The target is charged multivesicular body protein 1b from Schistosoma, possibly a single domain of it: MEKQIFGLKFAAKQMQRCAIRCNKDEVESKNKLKAAIKKGDHEGARIHAENAIRHKHTATSYLRLAARIDAVVSRVQTAMTTKNFTKSIMTVVNCMENAAKSMDMEKVSCLMDKFEREFDNMDIQSKVCLVIYVGFT

The starting design is a 69-residue minibinder: SELARVIAQVKAQAGATYRVEDAIQDTFEGPDPGSDDALDRQERLFPENDRAMAELNRLLDRLAAVLSQ

A model of the two together, with the target as the first chain:
């Protein structure tokens, strides 16, 4: 899991680098456009304008993909954290079910107190939402 | 009893939530986790995970309320 997350984070950074190269190509195309206008070369100017637009759209596409990958990585990391909590909940709830079947209500209450201590300051939904929001910012 | 019913509901929902979390993990441990298809599956699973977590939290609050009676 950690290697796949690192690989995707690296891929997102490579997309950002590709966007930087495309921005440089856009600037170069704009400079060629300016030179073509000064010469009165209207057909050359049109071609350079089209190239500048294409480079800008390609850069935007790279940045959108990088942002999408970053968002997914952040959510997967959150899901793996909450999976550990969910596994703990399943273990405790199985014990509660058995205790309730045995009419051991003191044990049921003790197990519930253990739950509350582990999650005292935050419910699972709030933790999930917080990590997702941090991942987007 | 109400307590036994709520415990059973929490158990069932924890299992359902764990299965969604497992499905998310599988999209990363499977082939080509950065592909458009993998990203699309992951993006569809995240709302399911959010709904499952919200229901689990609601049932845990319900269990606490029942035990406080």
């Amino acid at each position: 899991m950690e290697k796949q997350i690192f690989g995707l984070k690296f891929a997102a950074k490579q997309m950002q680098r590709c966007a930087i190269r495309c921005n440089k190509d856009e600037v170069e195309s704009k400079n060629k456009l300016k030179a073509a206008i000064k010469k009165g070369d209207h057909e050359g100017a049109r071609i350079h304008a089209e190239n500048a637009i294409r480079h800008k759209h390609t850069a935007t596409s790279y940045l959108r993909l990088a942002a999408r990958i970053d968002a997914v990585v952040s959510r997967v990391q959150t899901a793996m954290t909450t999976k550990n909590f969910t596994k703990s909940i399943m273990t405790v709830v199985n014990c509660m079910e058995n205790a309730a079947k045995s009419m051991d209500m003191e044990k049921v209450s003790c197990l519930m107190d253990k739950f509350e201590r582990e999650f005292d300051n935050m419910d699972i939904q709030s933790k999930v939402c917080l990590v997702i929001y941090v991942g987007f910012t | 009893s109400e307590l036994a019913r709520v415990i059973a509901q929490v158990k069932a929902q924890a299992g359902a939530t764990y299965r969604v979390e497992d499905a998310i993990q599988d999209t990363f441990e499977g082939p080509d986790p950065g592909s458009d298809d993998a990203l699309d599956r992951q993006e569809r699973l995240f709302p399911e995970n959010d709904r499952a977590m919200a229901e689990l939290n609601r049932l845990l609050d319900r269990l606490a309320a029942v035990l406080s009676q």

The site is a long, helical surface. The target's Val72 and Val76 offer hydrophobic contact at one end, near the positively charged Arg68 and Arg75. Thr82, Lys83 and Thr86 form a polar middle, and Val93, Met96, Met112 and Phe115 give the far end another hydrophobic patch. The binder lays two helices along this surface.

All structures and outcomes here are computed by a structural model, so the effects are plausible but have not been measured. Each step mutates the incumbent, meaning the best design so far, and is compared with it.

## Step 1: K11V, Q25I, Q42I, A64K

Introducing K11V, Q25I, Q42I and A64K into the binder sharply lowers its predicted affinity. In the incumbent, Lys11 forms a salt bridge with the target's Glu97, and Gln25 hydrogen-bonds to the target's Lys83. Valine and isoleucine can do neither. The binder's Gln42 rests on the target's Val72, while Ala64 grazes the target's Met112 and Glu116. The variant cannot be placed reliably, and although the lost polar groups are suspects, no single mutation can be blamed.

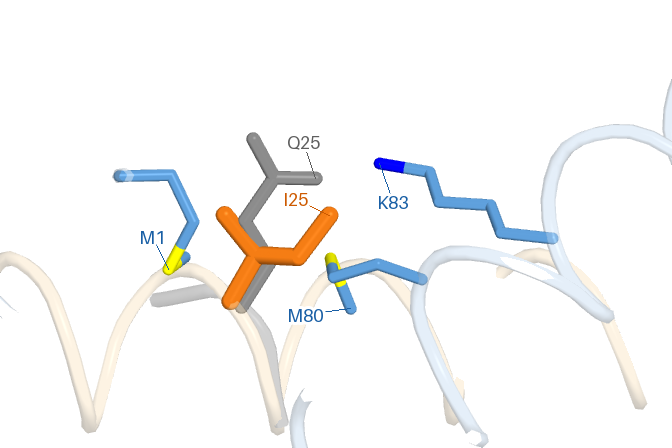
Q25I near the target's Met1, Met80 and Lys83, with the variant laid onto the earlier pose; the old side chain is gray, the new one orange and target residues blue. Only one of the repeated predictions is pictured each time, with dashes for its possible hydrogen bonds; the description keeps to bonds found in a majority of the models.

## Step 2: A14G, I24V, A54G, L67M

A14G, I24V, A54G and L67M leave the binder's modelled hold much looser, with no dependable pose. The incumbent's Ile24 sits against the target's Ala79, and its Leu67 against the target's Val108 and Met112. Its Ala14 makes only slight contact, and Ala54 none that persists. Glycine tends to destabilize helices, so putting one in each may weaken the binder's own fold.

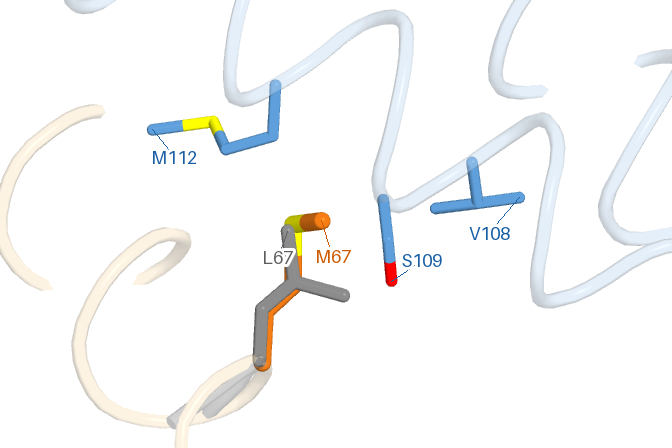
L67M, laid onto the earlier pose, beside the target's Val108, Ser109 and Met112.

## Step 3: K11H, L60Y

The prediction for K11H with L60Y is a loss. The binder's Lys11 gives up the target's Val93 and Glu97, and position 60 gives up the target's Phe115. The binder settles into a different pose, where neither new residue keeps steady contact. Histidine is shorter than lysine and mostly uncharged, so it is probably a poor partner for glutamate, though the bulky tyrosine could also be responsible.

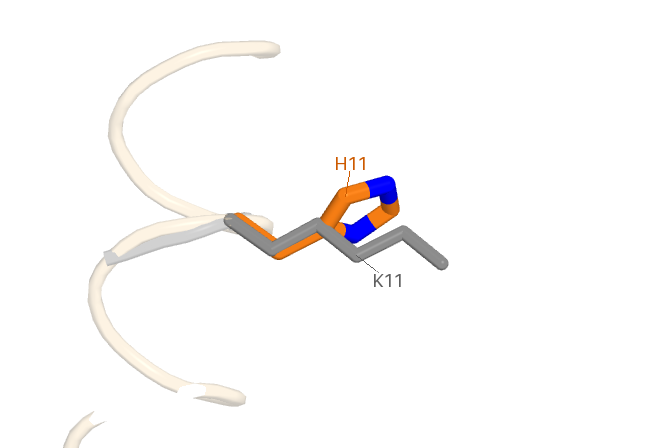
K11H, with the old binder laid onto the new pose and no target residue close enough to draw.

## Step 4: D22S, F46Y

With D22S and F46Y, predicted binding worsens greatly. In the incumbent, Asp22 pairs with the target's Lys83, and Phe46 lies across the target's Val72, Arg75 and Val76. The variant moves elsewhere, with Ser22 hydrogen-bonding to the target's Arg21 and Tyr46 leaning on the target's Arg54. Removing a charge, or adding a hydroxyl to a ring that covers valines, could each make the original site less attractive.

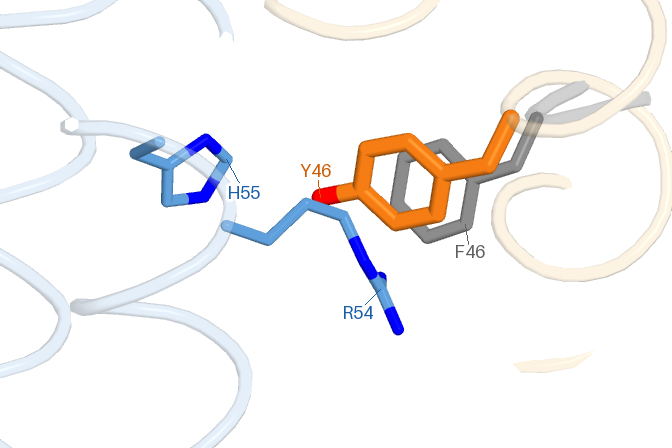
F46Y with the target's Arg54 and His55, the old binder laid onto the new pose.

## Step 5: E21D, N57S, L60F, A64P

For the variant carrying E21D, N57S, L60F and A64P, computed affinity falls steeply, and no trustworthy pose emerges. The binder's Glu21 hydrogen-bonds to the target's Thr82, Thr86 and Lys83 backbone, which the shorter aspartate may not reach. Phe60 adds bulk where the binder meets the target's Phe115, and Pro64 probably distorts the second helix. The binder's Asn57 has no lasting contact to lose.

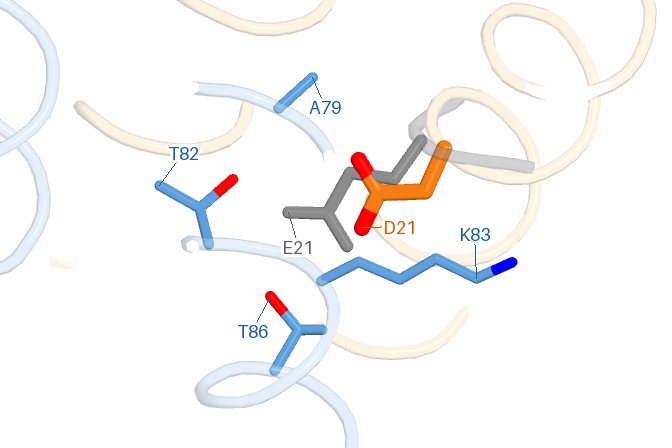
E21D, laid onto the earlier pose, among the target's Ala79, Thr82, Lys83 and Thr86.

## Step 6: E21F

E21F probably makes a far worse binder. Again the model finds no convincing placement, but this time the mutation stands alone. Phenylalanine cannot replace the glutamate's hydrogen bonds to the target's threonines, and it brings a large ring into a polar spot. This suggests that the binder's position 21 needs a hydrogen-bonding tip.

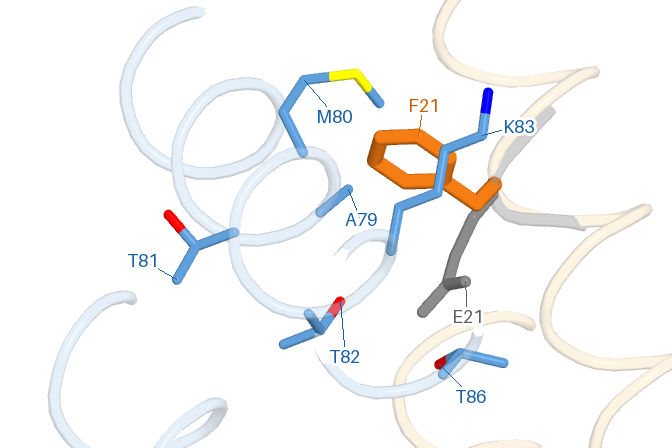
E21F, laid onto the earlier pose, near target residues Ala79 to Lys83 and Thr86.

## Step 7: Q42R

Introducing Q42R greatly lowers the expected affinity and leaves the pose uncertain. The binder's Gln42 lies against the target's Val72. Arginine would place a large, charged group on this hydrophobic surface, in a region already flanked by the target's Arg68 and Arg75. Burying that charge is probably costly.

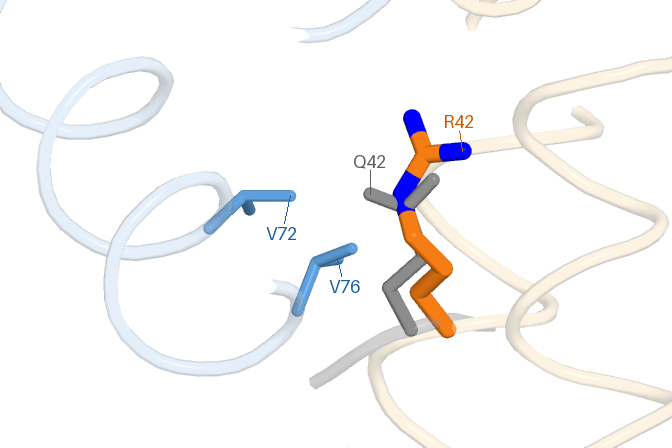
Q42R beside the target's Val72 and Val76.

## Step 8: E43V

E43V leaves the predicted hold far looser. The binder's Glu43 forms a salt bridge with the target's Arg68 and touches the target's Val72, whereas Val43 keeps no steady contact. The damage spreads along the binder: Leu39 and Asp40 lose the target's Arg68, and Gln42 loses the target's Val72. The glutamate appears to anchor this whole stretch of the second helix.

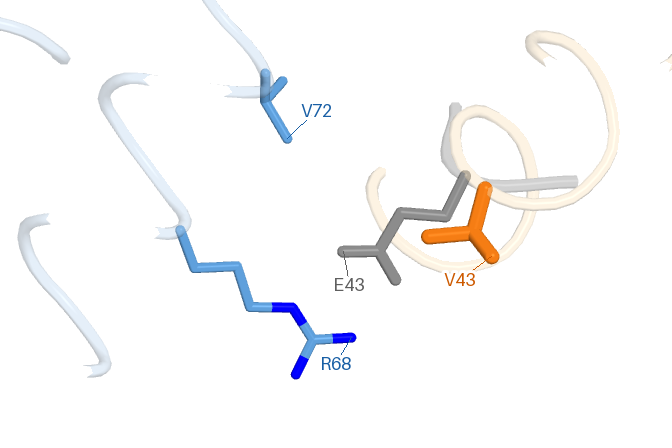
E43V with the target's Arg68 and Val72.

## Step 9: I24K, L39Q

The prediction for I24K with L39Q is essentially no change. The incumbent's Ile24 covers the target's Ala79, and its Leu39 meets the target's Arg68 and Val72. The variant adopts another pose, with Lys24 brushing the target's Thr58 and Gln39 making no steady contact. The contacts do not explain the tie, and a tie in another pose says little about the original site. The starting design remains the incumbent.

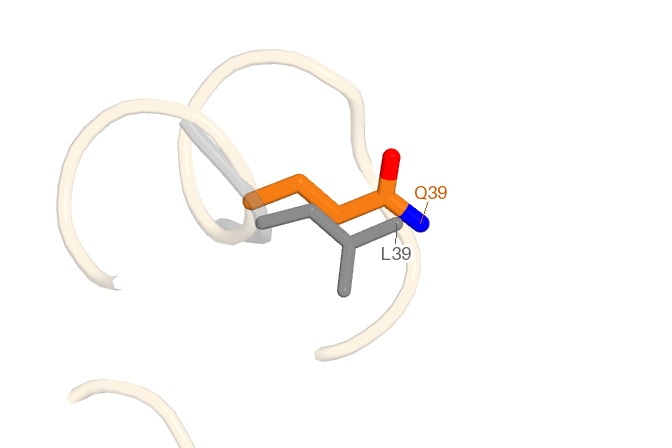
L39Q, with the old binder laid onto the new pose and no target residue near enough to draw.

## Step 10: F28A

With F28A, predicted binding improves. The binder's Phe28 contacts the target's Met1, Ile5, Leu8, Val72 and Val76, and alanine retains only Met1 and Val76. Elsewhere, the binder's Glu29 gains the target's Gln4 and its Leu39 gains the target's Ile69, while its Glu21 loses the bond to the target's Lys83 backbone.

Touching many residues does not guarantee a good fit. The ring may have been crowding the interface, so that removing it lets its neighbours settle closer. F28A is carried forward.

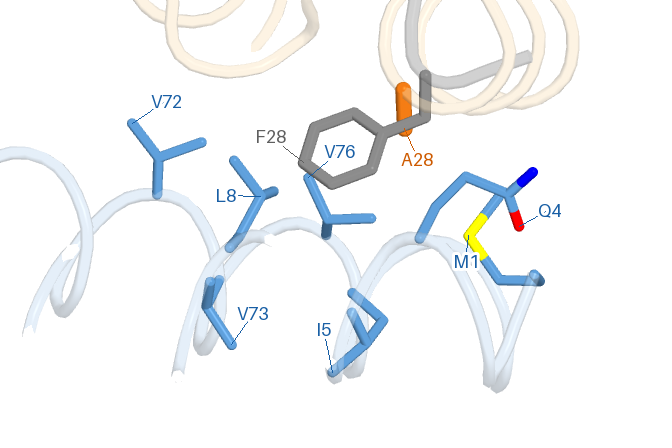
F28A amid the target's Met1, Gln4, Ile5, Leu8, Val72, Val73 and Val76.

## Step 11: A4Q, Q42M

For the A4Q and Q42M variant, computed affinity rises. Unlike Ala4, the binder's Gln4 just reaches the target's Ala100 and Lys101. The binder's Met42 keeps the target's Val72 and adds the target's Leu8, which Phe28 used to touch, and the binder's Glu43 also rests on that valine. Flexible, uncharged methionine plausibly suits the surface where arginine fared poorly, although its contribution is not isolated. Both mutations join the incumbent.

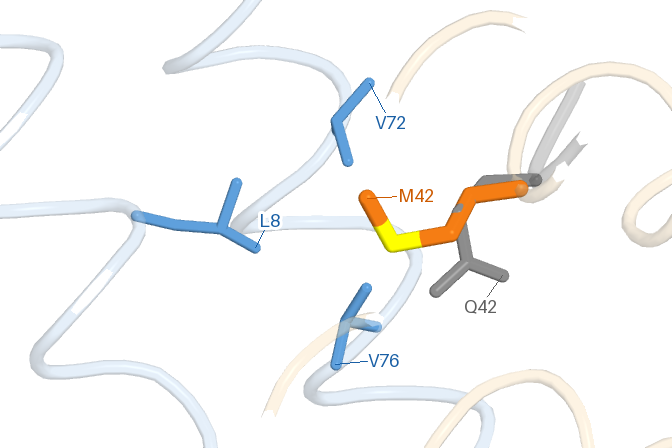
Q42M with the target's Leu8, Val72 and Val76.

## Step 12: A16K, E21Q, L60A, L67F

Together, A16K, E21Q, L60A and L67F probably make a better binder. Position 16 has no steady target contact before or after. The binder's Gln21 has the reach of glutamate and preserves the hydrogen bonds to the target's Thr82 and Thr86. Ala60 trades the target's Ile89 for Phe119 while keeping Phe115, and Phe67 adds the target's Ser109 to Val108 and Met112.

Other contacts shift too. The binder's Val10 gains the target's Phe115, and its Lys11 hydrogen-bonds to the target's Asn94. Its Ile24 moves from the target's Val76 to Met80, while its Leu3 and Phe46 lose a contact with the target's Met105 and a backbone hydrogen bond to the target's Arg75, respectively. Less bulk at 60 and more at 67 may seat the helix better, but the credit belongs to the group. All four are carried forward.

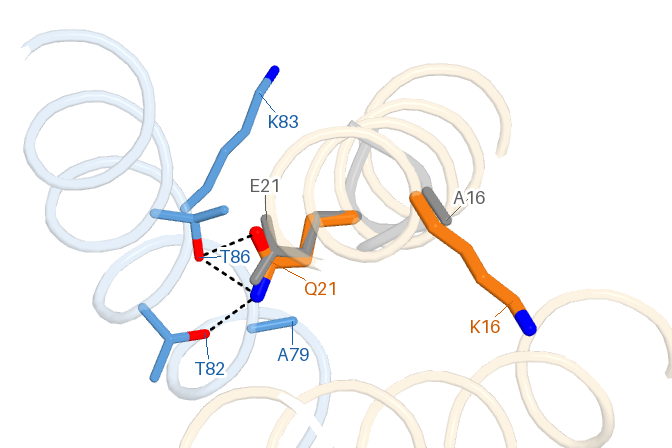
E21Q and A16K, with the target's Ala79, Thr82, Lys83 and Thr86.

## Step 13: I7A, G15S, E29K, L63R

Introducing I7A, G15S, E29K and L63R drastically lowers predicted affinity, and the binder has no reliable placement. The incumbent's Ile7 and Leu63 both cover the target's Met96, with Leu63 also meeting the target's Met112 and Phe115. Shrinking one and charging the other probably spoils this hydrophobic patch. Effects from the binder's positions 15, near the target's Met90, and 29, on the target's Gln4, cannot be excluded.

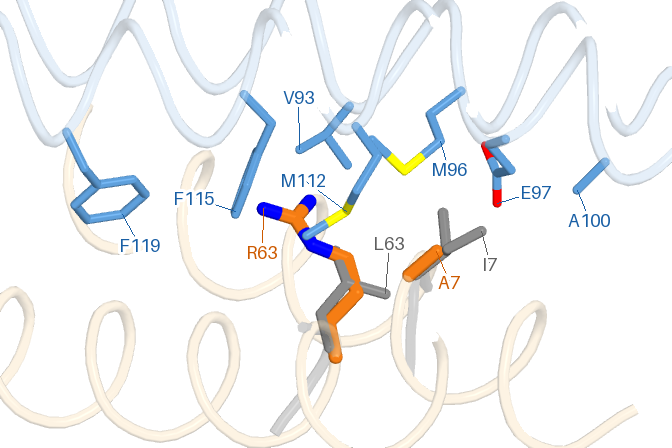
L63R and I7A, laid onto the earlier pose, near target residues including Met96, Glu97, Met112 and Phe115.

## Step 14: N57R

N57R leaves the modelled hold about as it was. The binder's Asn57 only grazes the target's Phe119, while Arg57 rests against it and forms a salt bridge with the target's Asp123. The new contacts bring no clear gain, perhaps because a salt bridge at the edge of an interface competes with water. The mutation is not kept.

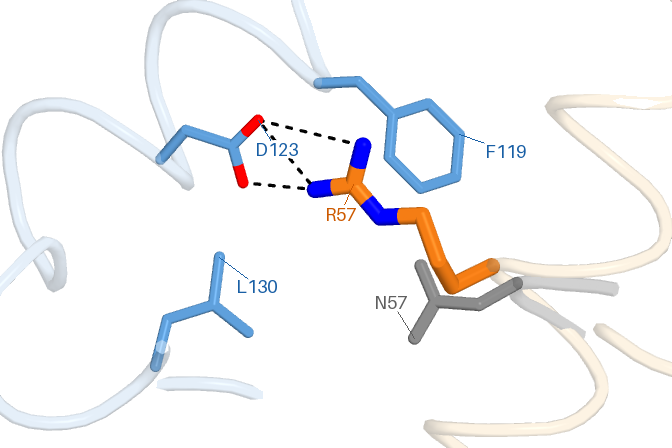
N57R with the target's Phe119, Asp123 and Leu130.

## Step 15: Q4E, Y18L

The prediction for Q4E with Y18L is little change. The incumbent's Gln4 now hydrogen-bonds to the target's Ala100 backbone, a bond that Glu4 lacks. Leu18 keeps the tyrosine's contacts with the target's Thr86, Lys87 and Met90, but both it and the binder's Asp22 stop packing against the target's Lys83. These losses seem tolerable, and the incumbent stands.

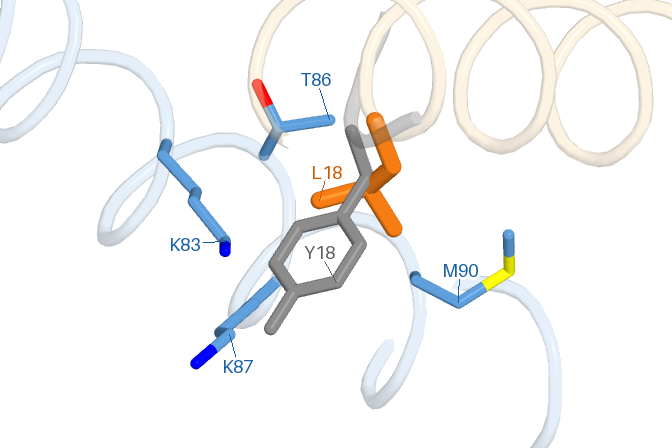
Y18L with the target's Lys83, Thr86, Lys87 and Met90.

## Step 16: M42Q, A60L, R62E, F67L

With M42Q, A60L, R62E and F67L, predicted binding worsens. Three of these restore starting residues, and each gives up part of the target: Gln42 loses Leu8, Leu60 loses Phe119, and Leu67 loses Val108 and Ser109. The binder's position 62 makes no steady contact either way. The binder's Val10, Gln25 and Pro33 also shed contacts, although its Ile24 and Leu56 gain some. This supports Met42, Ala60 and Phe67 as a set, and they stay.

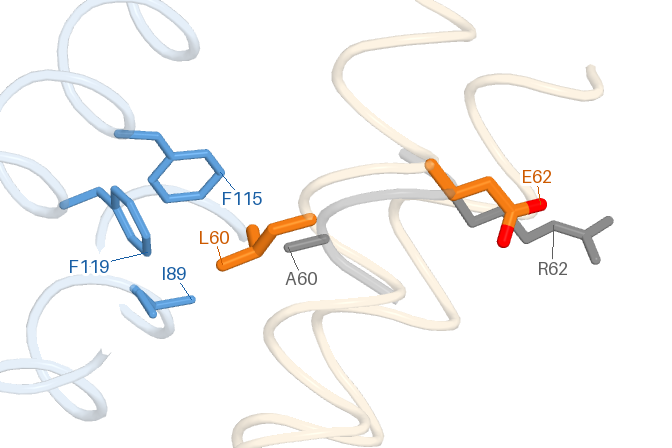
A60L and R62E, with the target's Ile89, Phe115 and Phe119.

## Step 17: L3F

For the L3F variant, computed affinity stays roughly level. The binder's Leu3 skims the target's Met105 and Val108, while Phe3 sits on the target's Val108 and Met112. The binder's Phe67 already covers both, which may be why another ring adds little. The mutation is not kept.

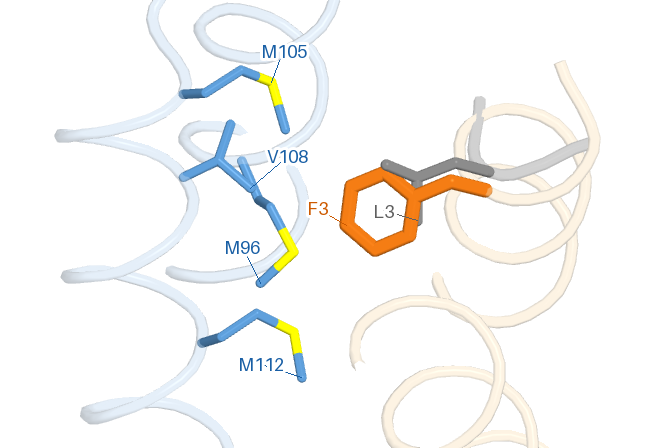
L3F with the target's Met96, Met105, Val108 and Met112.

## The resulting design

The overall best is the design from step 12, carrying A4Q, A16K, E21Q, F28A, Q42M, L60A and L67F. It is predicted to bind far better than the start, and its interface is modelled with confidence.

Its sequence is: SELQRVIAQVKAQAGKTYRVQDAIQDTAEGPDPGSDDALDRMERLFPENDRAMAELNRLADRLAAVFSQ

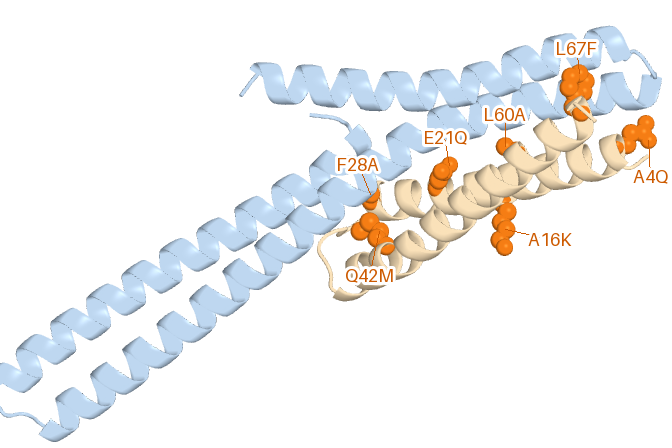
The whole final complex, with the target pale blue, the binder pale orange and the side chains that differ from the start as orange spheres.

## What this target wants

Around the target's Leu8, Val72 and Val76, the predictions favor hydrophobic side chains that fit without crowding: Leu39, Met42 and Phe46 on the binder, with a small alanine at 28. Beside them, the target's Arg68 pairs with the binder's Asp36, Asp40 and Glu43, the last being the best-supported anchor. The binder's Asp50 similarly pairs with the target's Arg75.

In the middle, they favor glutamine or glutamate at binder position 21 to reach the target's Thr82 and Thr86, with Asp22 and Gln25 engaging the target's Lys83. Further along, the binder's Lys11 meets the target's Asn94 and Glu97. The far hydrophobic patch is covered by the binder's Ile7, Val10, Leu63 and Phe67, with a small Ala60 against the target's phenylalanines. Support for these choices comes mostly from contacts and grouped mutations.

The clearest things to avoid in the binder, each predicted to hurt on its own, are phenylalanine at 21 or 28, arginine at 42 and valine in place of Glu43. Grouped mutations also caution against glycine or proline within the helices, aromatic rings at 60 and a charge at 63. Extra contacts from positions 3 and 57 bring no clear predicted benefit.